Side-chain swaps in a minibinder for a tail fiber assembly protein

The target, a tail fiber assembly protein from Pantoea ananas: MNEGIYYSASENTFFFESLRESYIAGNYWPDDLKPVDYASYQKFALEKPAEGKIRAADKNGLPQWADMPLPTSEQYRQMADNEKAQLMVAAQQAISVGQTKLLMGRTLTDDERARLNAWMDYIDALTATDTGTAPDISWPEKPAS

The starting 88-residue binder: QIKLKDEYKFILQFRSGYELIIEANEDLDDFLEDIEEQFKKYYNDTDLDDNIKVFVFFEDLETGEPSVKVAHVKNFDEIRDYIEENLV

A model of the two together, with the target as the first chain:
């Protein structure tokens, strides 16, 4: 039974008969296609994989779930750099009201000043955090909200 | 430059094999907002090692025939740049 859906082990990708002309014209129609049903396409492409799993070809050229390879050192560093940037943005947002009050010449309460100082210490610690040691990073602790 | 058919077809394939299929008659800004929302729902900045394949199905302006382009990108910014640089 052919539902017009194929899987290519070499591309680890599903292909569709309705788009065959487009694939051929774009030089992207592989020679190892095997027909699959919609249930397979739904399971392995349209549903989010379980944690730590990726789609890969089995020994018969059909889709299966496999364990995701561990990230490389560079991938870990990039993940850490993004985390650091997101934490920095959040910290800068947290100081924005206090910063505005100071620029306007308003007096901060003791609690406001202590909280602002804690966030500034956190920003200093974030700036000093070396993401080159990813995934082994000691992130500074966020101030209490 | 690529001119999309009346039905926009973008397939984003993440490293895990998960696919987002976008077919719409919406304007380009609405497409980009939808793609970004779906991208962040299923892929965040801390998952940086994905080899994302972008399949763009279009009509070739010189031949009138359907075709596809495939790009490999690392993040949403590269998807946005690809779309903005290649769509009419």
């Amino acid at each position: 039974m052919n539902e017009g859906i194929y899987y290519s082990a070499s591309e680890n990708t599903f292909f569709f008969e309705s788009l065959r002309e487009s694939y051929i014209a774009g030089n992207y129609w592989p020679d190892d296609l095997k027909p699959v049903d919609y249930a397979s396409y739904q399971k392995f492409a349209l549903e989010k994989p379980a944690e730590g799993k990726i789609r890969a070809a089995d020994k018969n050229g059909l889709p299966q779930w496999a364990d995701m390879p561990l990230p490389t050192s560079e991938q870990y560093r990039q993940m850490a750099d993004n985390e650091k940037a997101q934490l920095m943005v959040a910290a800068q947002q947290a100081i924005s009201v206090g910063q505005t009050k100071l620029l306007m010449g308003r007096t901060l309460t003791d609690d406001e000043r202590a909280r602002l100082n804690a966030w500034m210490d956190y920003i200093d610690a974030l700036t000093a955090t070396d993401t080159g040691t990813a995934p082994d990073i000691s992130w500074p602790e966020k101030p209490a909200s | 430059q690529i001119k999309l058919k009346d039905e926009y077809k973008f397939i984003l394939q993440f490293r895990s094999g998960y696919e987002l299929i976008i077919e719409a008659n919406e304007d380009l800004d609405d497409f980009l907002e939808d793609i970004e929302e779906q991208f962040k729902k299923y892929y965040n900045d801390t998952d940086l090692d994905d080899n994302i394949k972008v399949f763009v199905f279009f009509e070739d302006l010189e031949t009138g025939e359907p075709s596809v382009k495939v790009a490999h990108v690392k993040n949403f910014d590269e998807i946005r740049d690809y779309i903005e640089e290649n769509l009419v």

The site has two sides. Binder residues 16 to 19, running into strand 2, lie against target A45 to P49 and R55. Binder strands 3 and 4 cover target E11, T13 and a patch around L19, S22, Y23 and Y28.

All structures and outcomes here are computed, not measured. Each variant is built on the current lead and compared with it, and its swaps are dropped unless it takes over.

Up, down or flat: binding after I21L, L48Q and F57M? Sharply down, by prediction. On strand 3, F57 rests on target L19, S22 and Y23, and methionine loses S22. Q48 leaves target Q78 and M79, while position 21 stays marginal. Lost hydrophobic packing is a plausible cause.

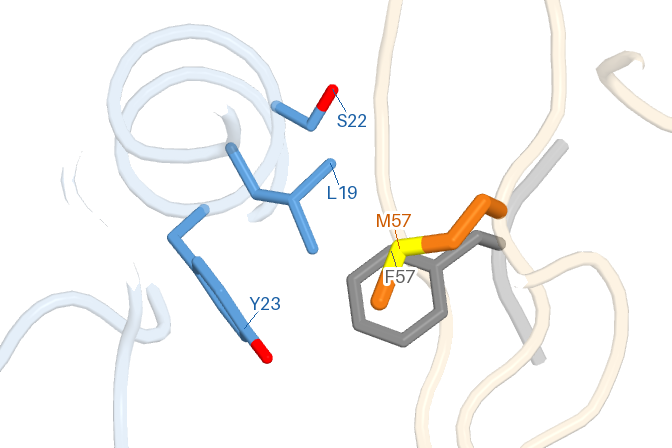
F57M beside target L19, S22 and Y23, with the old side chain gray, the new one orange and the target's residues blue. Each close-up shows one of several predicted models, with close polar atoms joined by dashes; a bond that most other predictions lack is treated as absent in the text.

What is the verdict on E19Q and K53R? Predicted to help, so this variant becomes the current lead. Q19 keeps its hydrogen bonds to target Y41 and A45 and adds one to T13, perhaps because an amide can donate as well as accept. R53 preserves the salt bridge to target E11, and binder Q13 gains a bond to target R55.

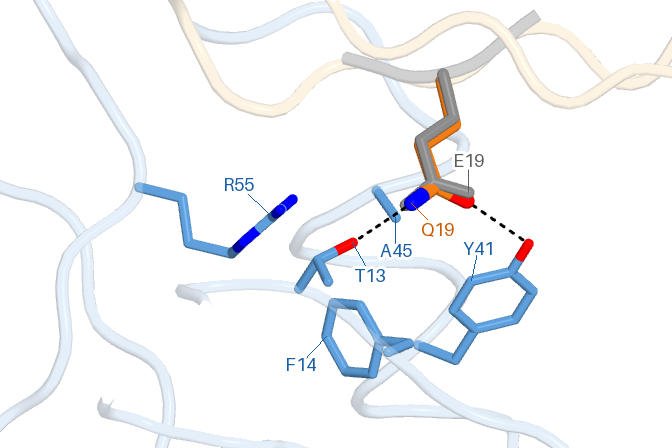
E19Q with target T13, Y41 and A45.

Do K5M, Q19M and Y42R push affinity up or down? Down, in the model. M19 packs against target F14 and A45 but cannot replace the amide's bonds to T13 and Y41. R42 leaves target K48, possibly through charge repulsion. Position 5 has little contact to lose.

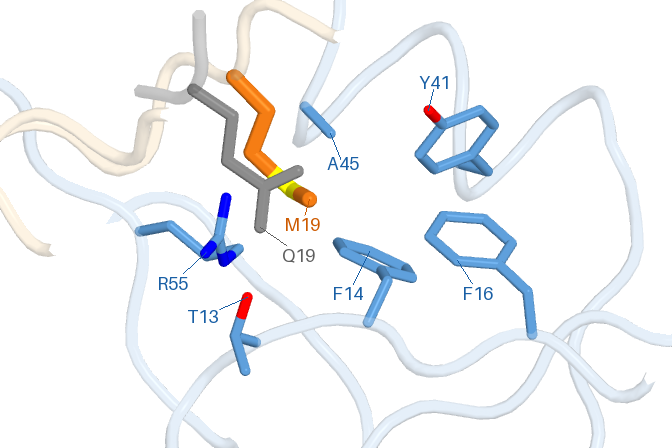
Q19M among target T13, F14, Y41 and A45.

Could Q13M, S16D and L48Q boost binding? No, predicted binding falls. On strand 1, M13 trades hydrogen bonds to target T13 and R55 for packing against T13, probably a poor exchange at a polar spot. D16 adds contact with target P49 and I54, while Q48 disengages.

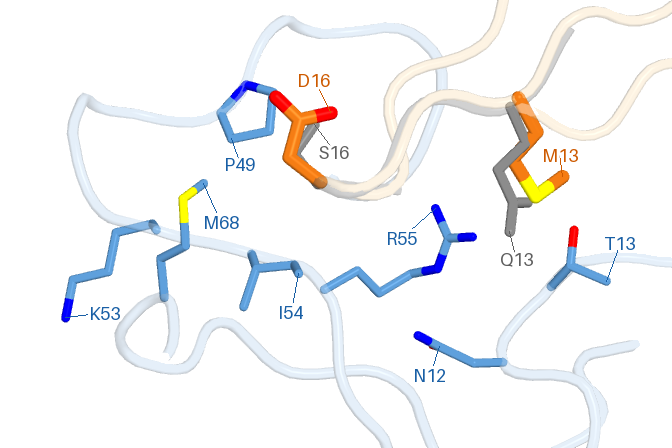
S16D and Q13M near target T13, P49, I54 and R55.

Where does binding go after L48F, R53E and V68T? Far down, by prediction. The binder cannot be placed reliably, so contacts offer no explanation, though E53 would put an acid opposite target E11.

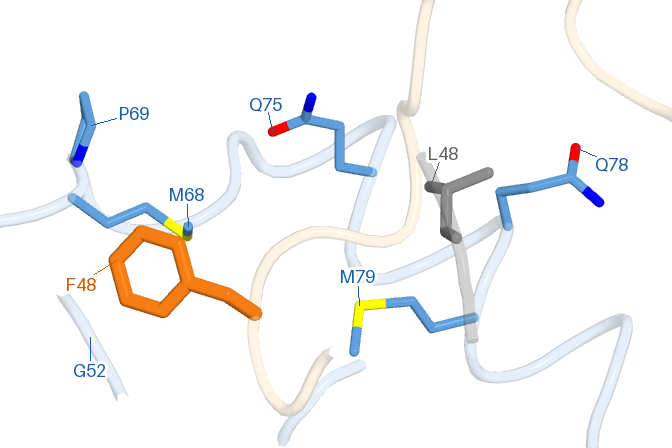
L48F laid onto the earlier pose, near target Q75, Q78 and M79.

And the verdict on Q13H, Y42M and F55M? Predicted to be very harmful. H13 bonds to target R55 but not T13. M42 still meets target K48 and M55 reaches target Y28, yet binder Y18 loses target E47, K48 and P49, which may be the greater cost.

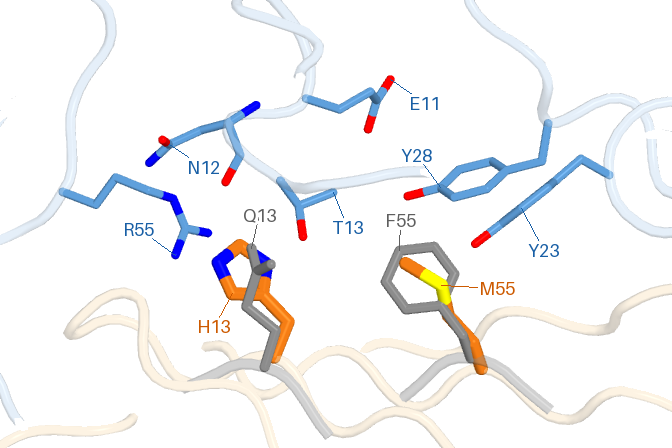
Q13H and F55M with target T13, Y28 and R55.

Which way do S16I and S67F move affinity? Steeply down, as modelled. I16 loses the loop's backbone bond to target R55, and F67 only grazes the target. The binder shifts, pulling its Y18 off target L46 and E47. A branched side chain may fit this loop poorly.

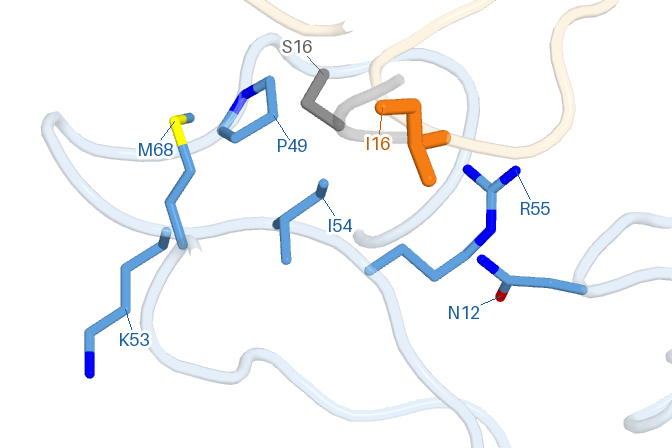
S16I near target N12, I54 and R55.

Might R15Q, Y42F and S67P strengthen binding? No, a large loss is predicted. The binder docks differently, with Q15 at target S10 to N12, F42 on target M68 and P67 on target F16. Proline may disturb strand 4, but its effect is not isolated.

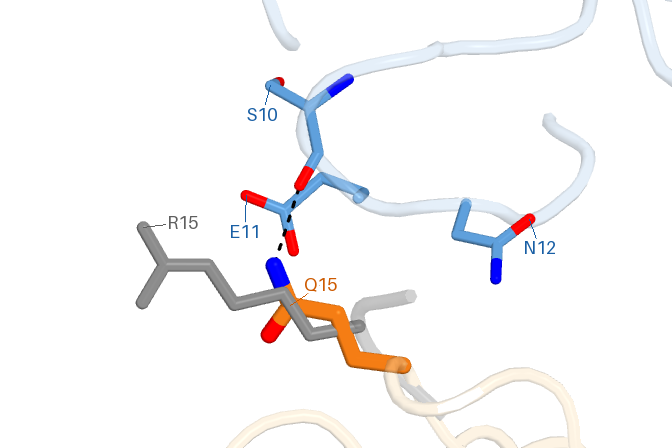
R15Q by target S10, E11 and N12, with the old binder laid onto the new pose.

Up, down or flat after Q13E, R15E and H72E? Up, by prediction, and all three join the current lead. E13 keeps the bond to target T13 and forms a salt bridge with R55, a charge match that may explain the gain. E15 only brushes target I54, and E72 has no lasting contact. Binder Y42 adds a backbone hydrogen bond with target K48.

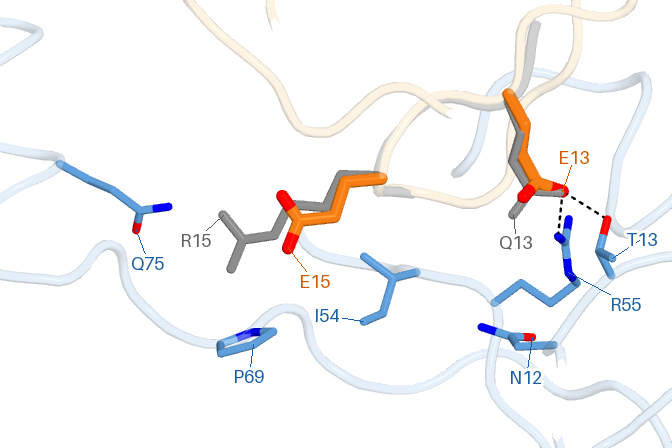
Q13E and R15E with target T13, I54 and R55.

How do E33D, T46Y and S67G fare? Neutral, in the model. Positions 33 and 46 are off the interface. With G67 beside it, binder V68 loses its backbone bond to target S22 and its packing on Y23, at no apparent cost.

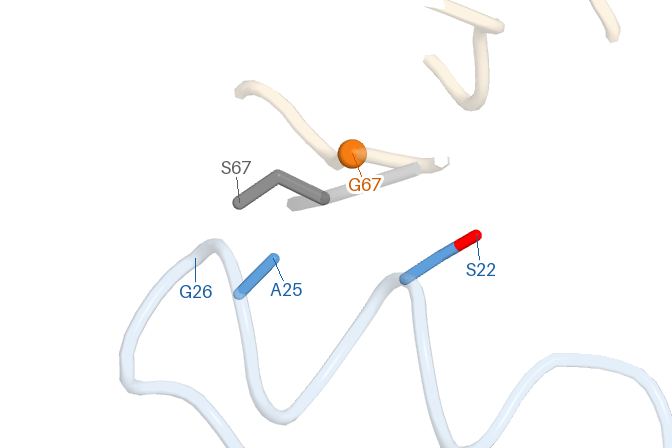
S67G near target S22, A25 and G26.

Do G17Y, Y18I and F55T raise or lower affinity? Predicted affinity plunges, and no dependable binding position emerges. The swaps crowd a position that bonds to target R55 and remove rings that cover target L46 to P49 and Y28. Any of these could be responsible.

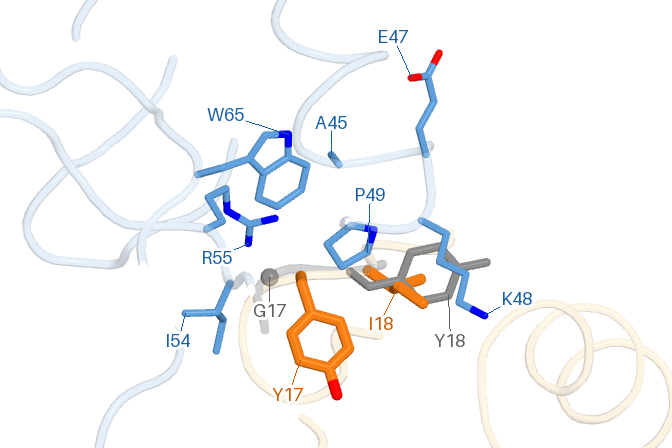
G17Y and Y18I with target E47, K48, P49 and R55.

Could E13N and S67A improve binding? No, it is expected to fall steeply. Shorter, uncharged N13 holds target T13 but loses the R55 salt bridge, while binder S16 and Y18 also shed contacts. A67 stays peripheral, making position 13 the likelier cause.

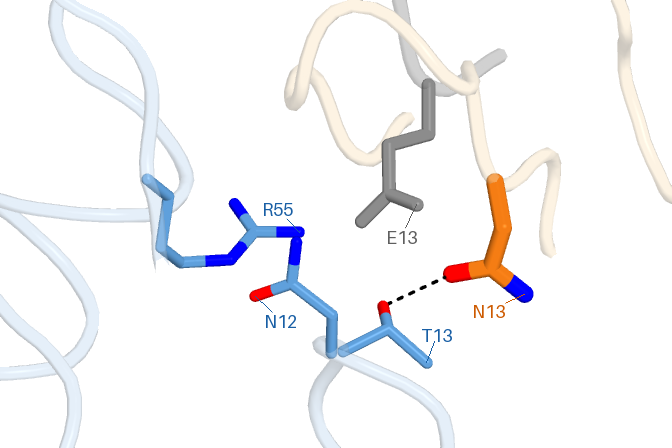
E13N with target N12, T13 and R55.

Does binding rise, fall or hold after I11V, Y18H and R53E? It falls, by prediction. H18 keeps the tyrosine's packing partners, and V11 gives up only a faint touch. E53 loses all of arginine's contacts, to target E11, T13 and Y28, which points to the charge reversal.

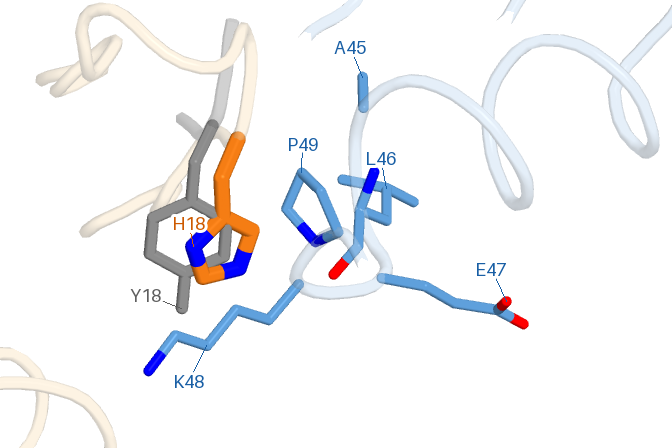
Y18H against target L46 to P49.

What is the call on S16A and S67Y? Predicted to be neutral. A16 retains the backbone bond to target R55, suggesting that the serine hydroxyl is dispensable. Y67 settles on target A25 and G26 without evident benefit.

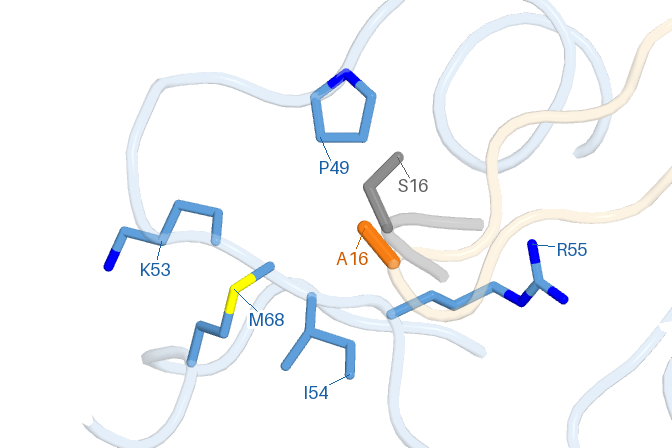
S16A beside target P49, I54 and R55.

Do E15L and S67A push affinity either way? Neither, it seems from the model. L15 packs against target I54, while binder V68 loses its bond to target S22 and contact with Y23. Tolerance of A67 here further implicates E13N in the earlier drop.

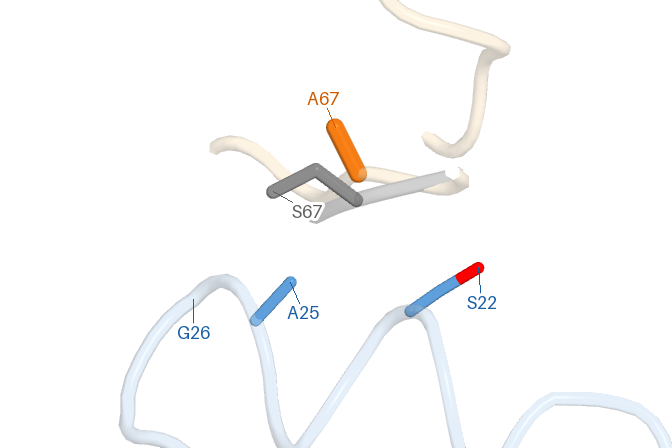
S67A near target S22, A25 and G26.

Can Y18M and D47Q tighten binding? No, it is expected to stay level. M18 keeps target K48 and P49 while releasing L46 and E47, hinting that the first pair matters more. A new backbone hydrogen bond between Q47 and target N82 could also compensate.

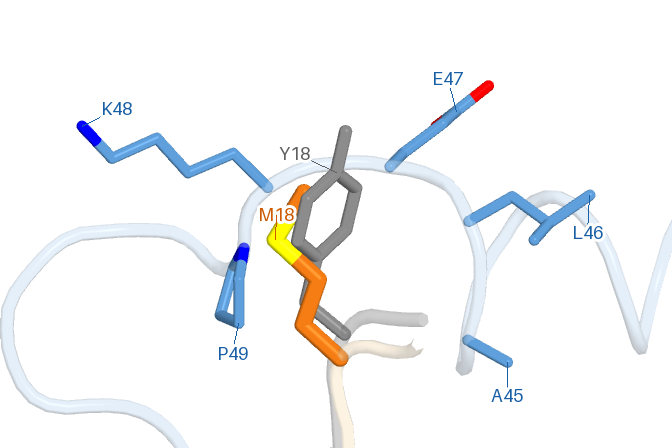
Y18M against target L46 to P49.

Up, down or flat with Y42A and P66F? Flat, by prediction. On helix 1, A42 loses the ring's packing on target K48 but keeps the backbone bond. F66 only skims target E21 and S22, where proline packs. Neither original side chain appears essential.

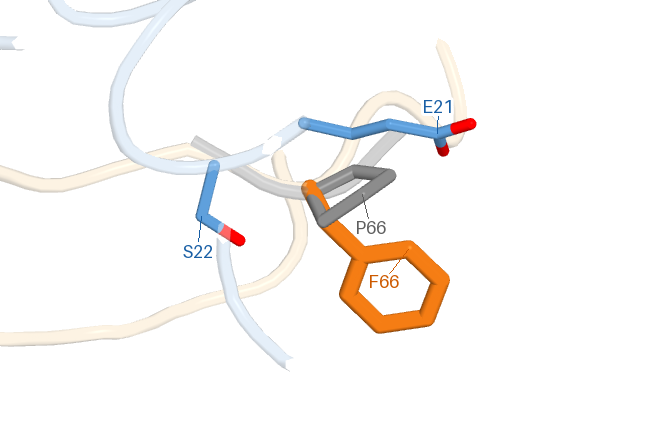
P66F beside target E21 and S22.

What is the verdict on K3N and V68L? Neutral, as computed. Position 3 stays off the interface. The longer L68 reaches target Y28 but loses its backbone bond to target S22, which binder S67 now bonds to instead.

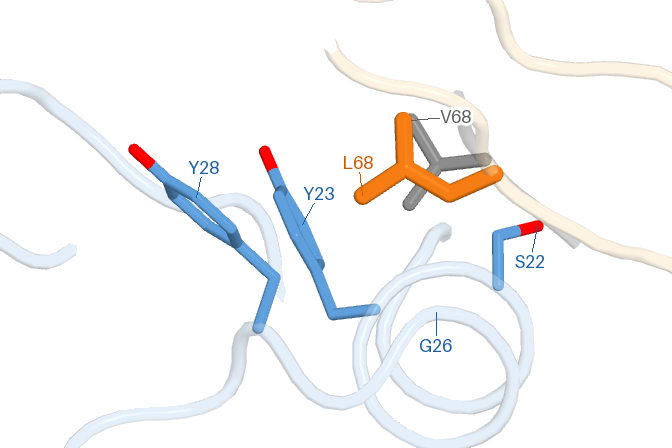
V68L among target S22, Y23 and Y28.

The best predicted design carries Q13E, R15E, E19Q, K53R and H72E: QIKLKDEYKFILEFESGYQLIIEANEDLDDFLEDIEEQFKKYYNDTDLDDNIRVFVFFEDLETGEPSVKVAEVKNFDEIRDYIEENLV

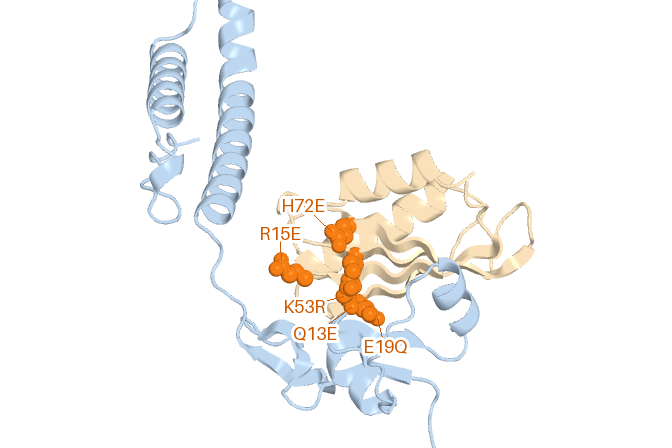
The final complex, with the target pale blue, the binder pale orange and side chains changed from the start as orange spheres.

The predictions favor three polar anchors on the binder: glutamate at 13 for target T13 and R55, glutamine at 19 for target T13 and Y41, and arginine at 53 for target E11. Each arrives with other swaps, so individual credit is an inference. The preferred binder also keeps small residues at 16 and 17 for backbone bonds to target R55, tyrosine or methionine at 18 against target K48 and P49, and hydrophobic residues at 55, 57, 68 and 70 over target Y23 and Y28.

Binder positions 15, 42, 66 and 67 accept some changes. The predictions argue against an acid at 53, losing the hydrogen bonds at 13 or 19 and, less certainly, bulk at 16 or 17, proline at 67, or removing the rings at 55 and 57.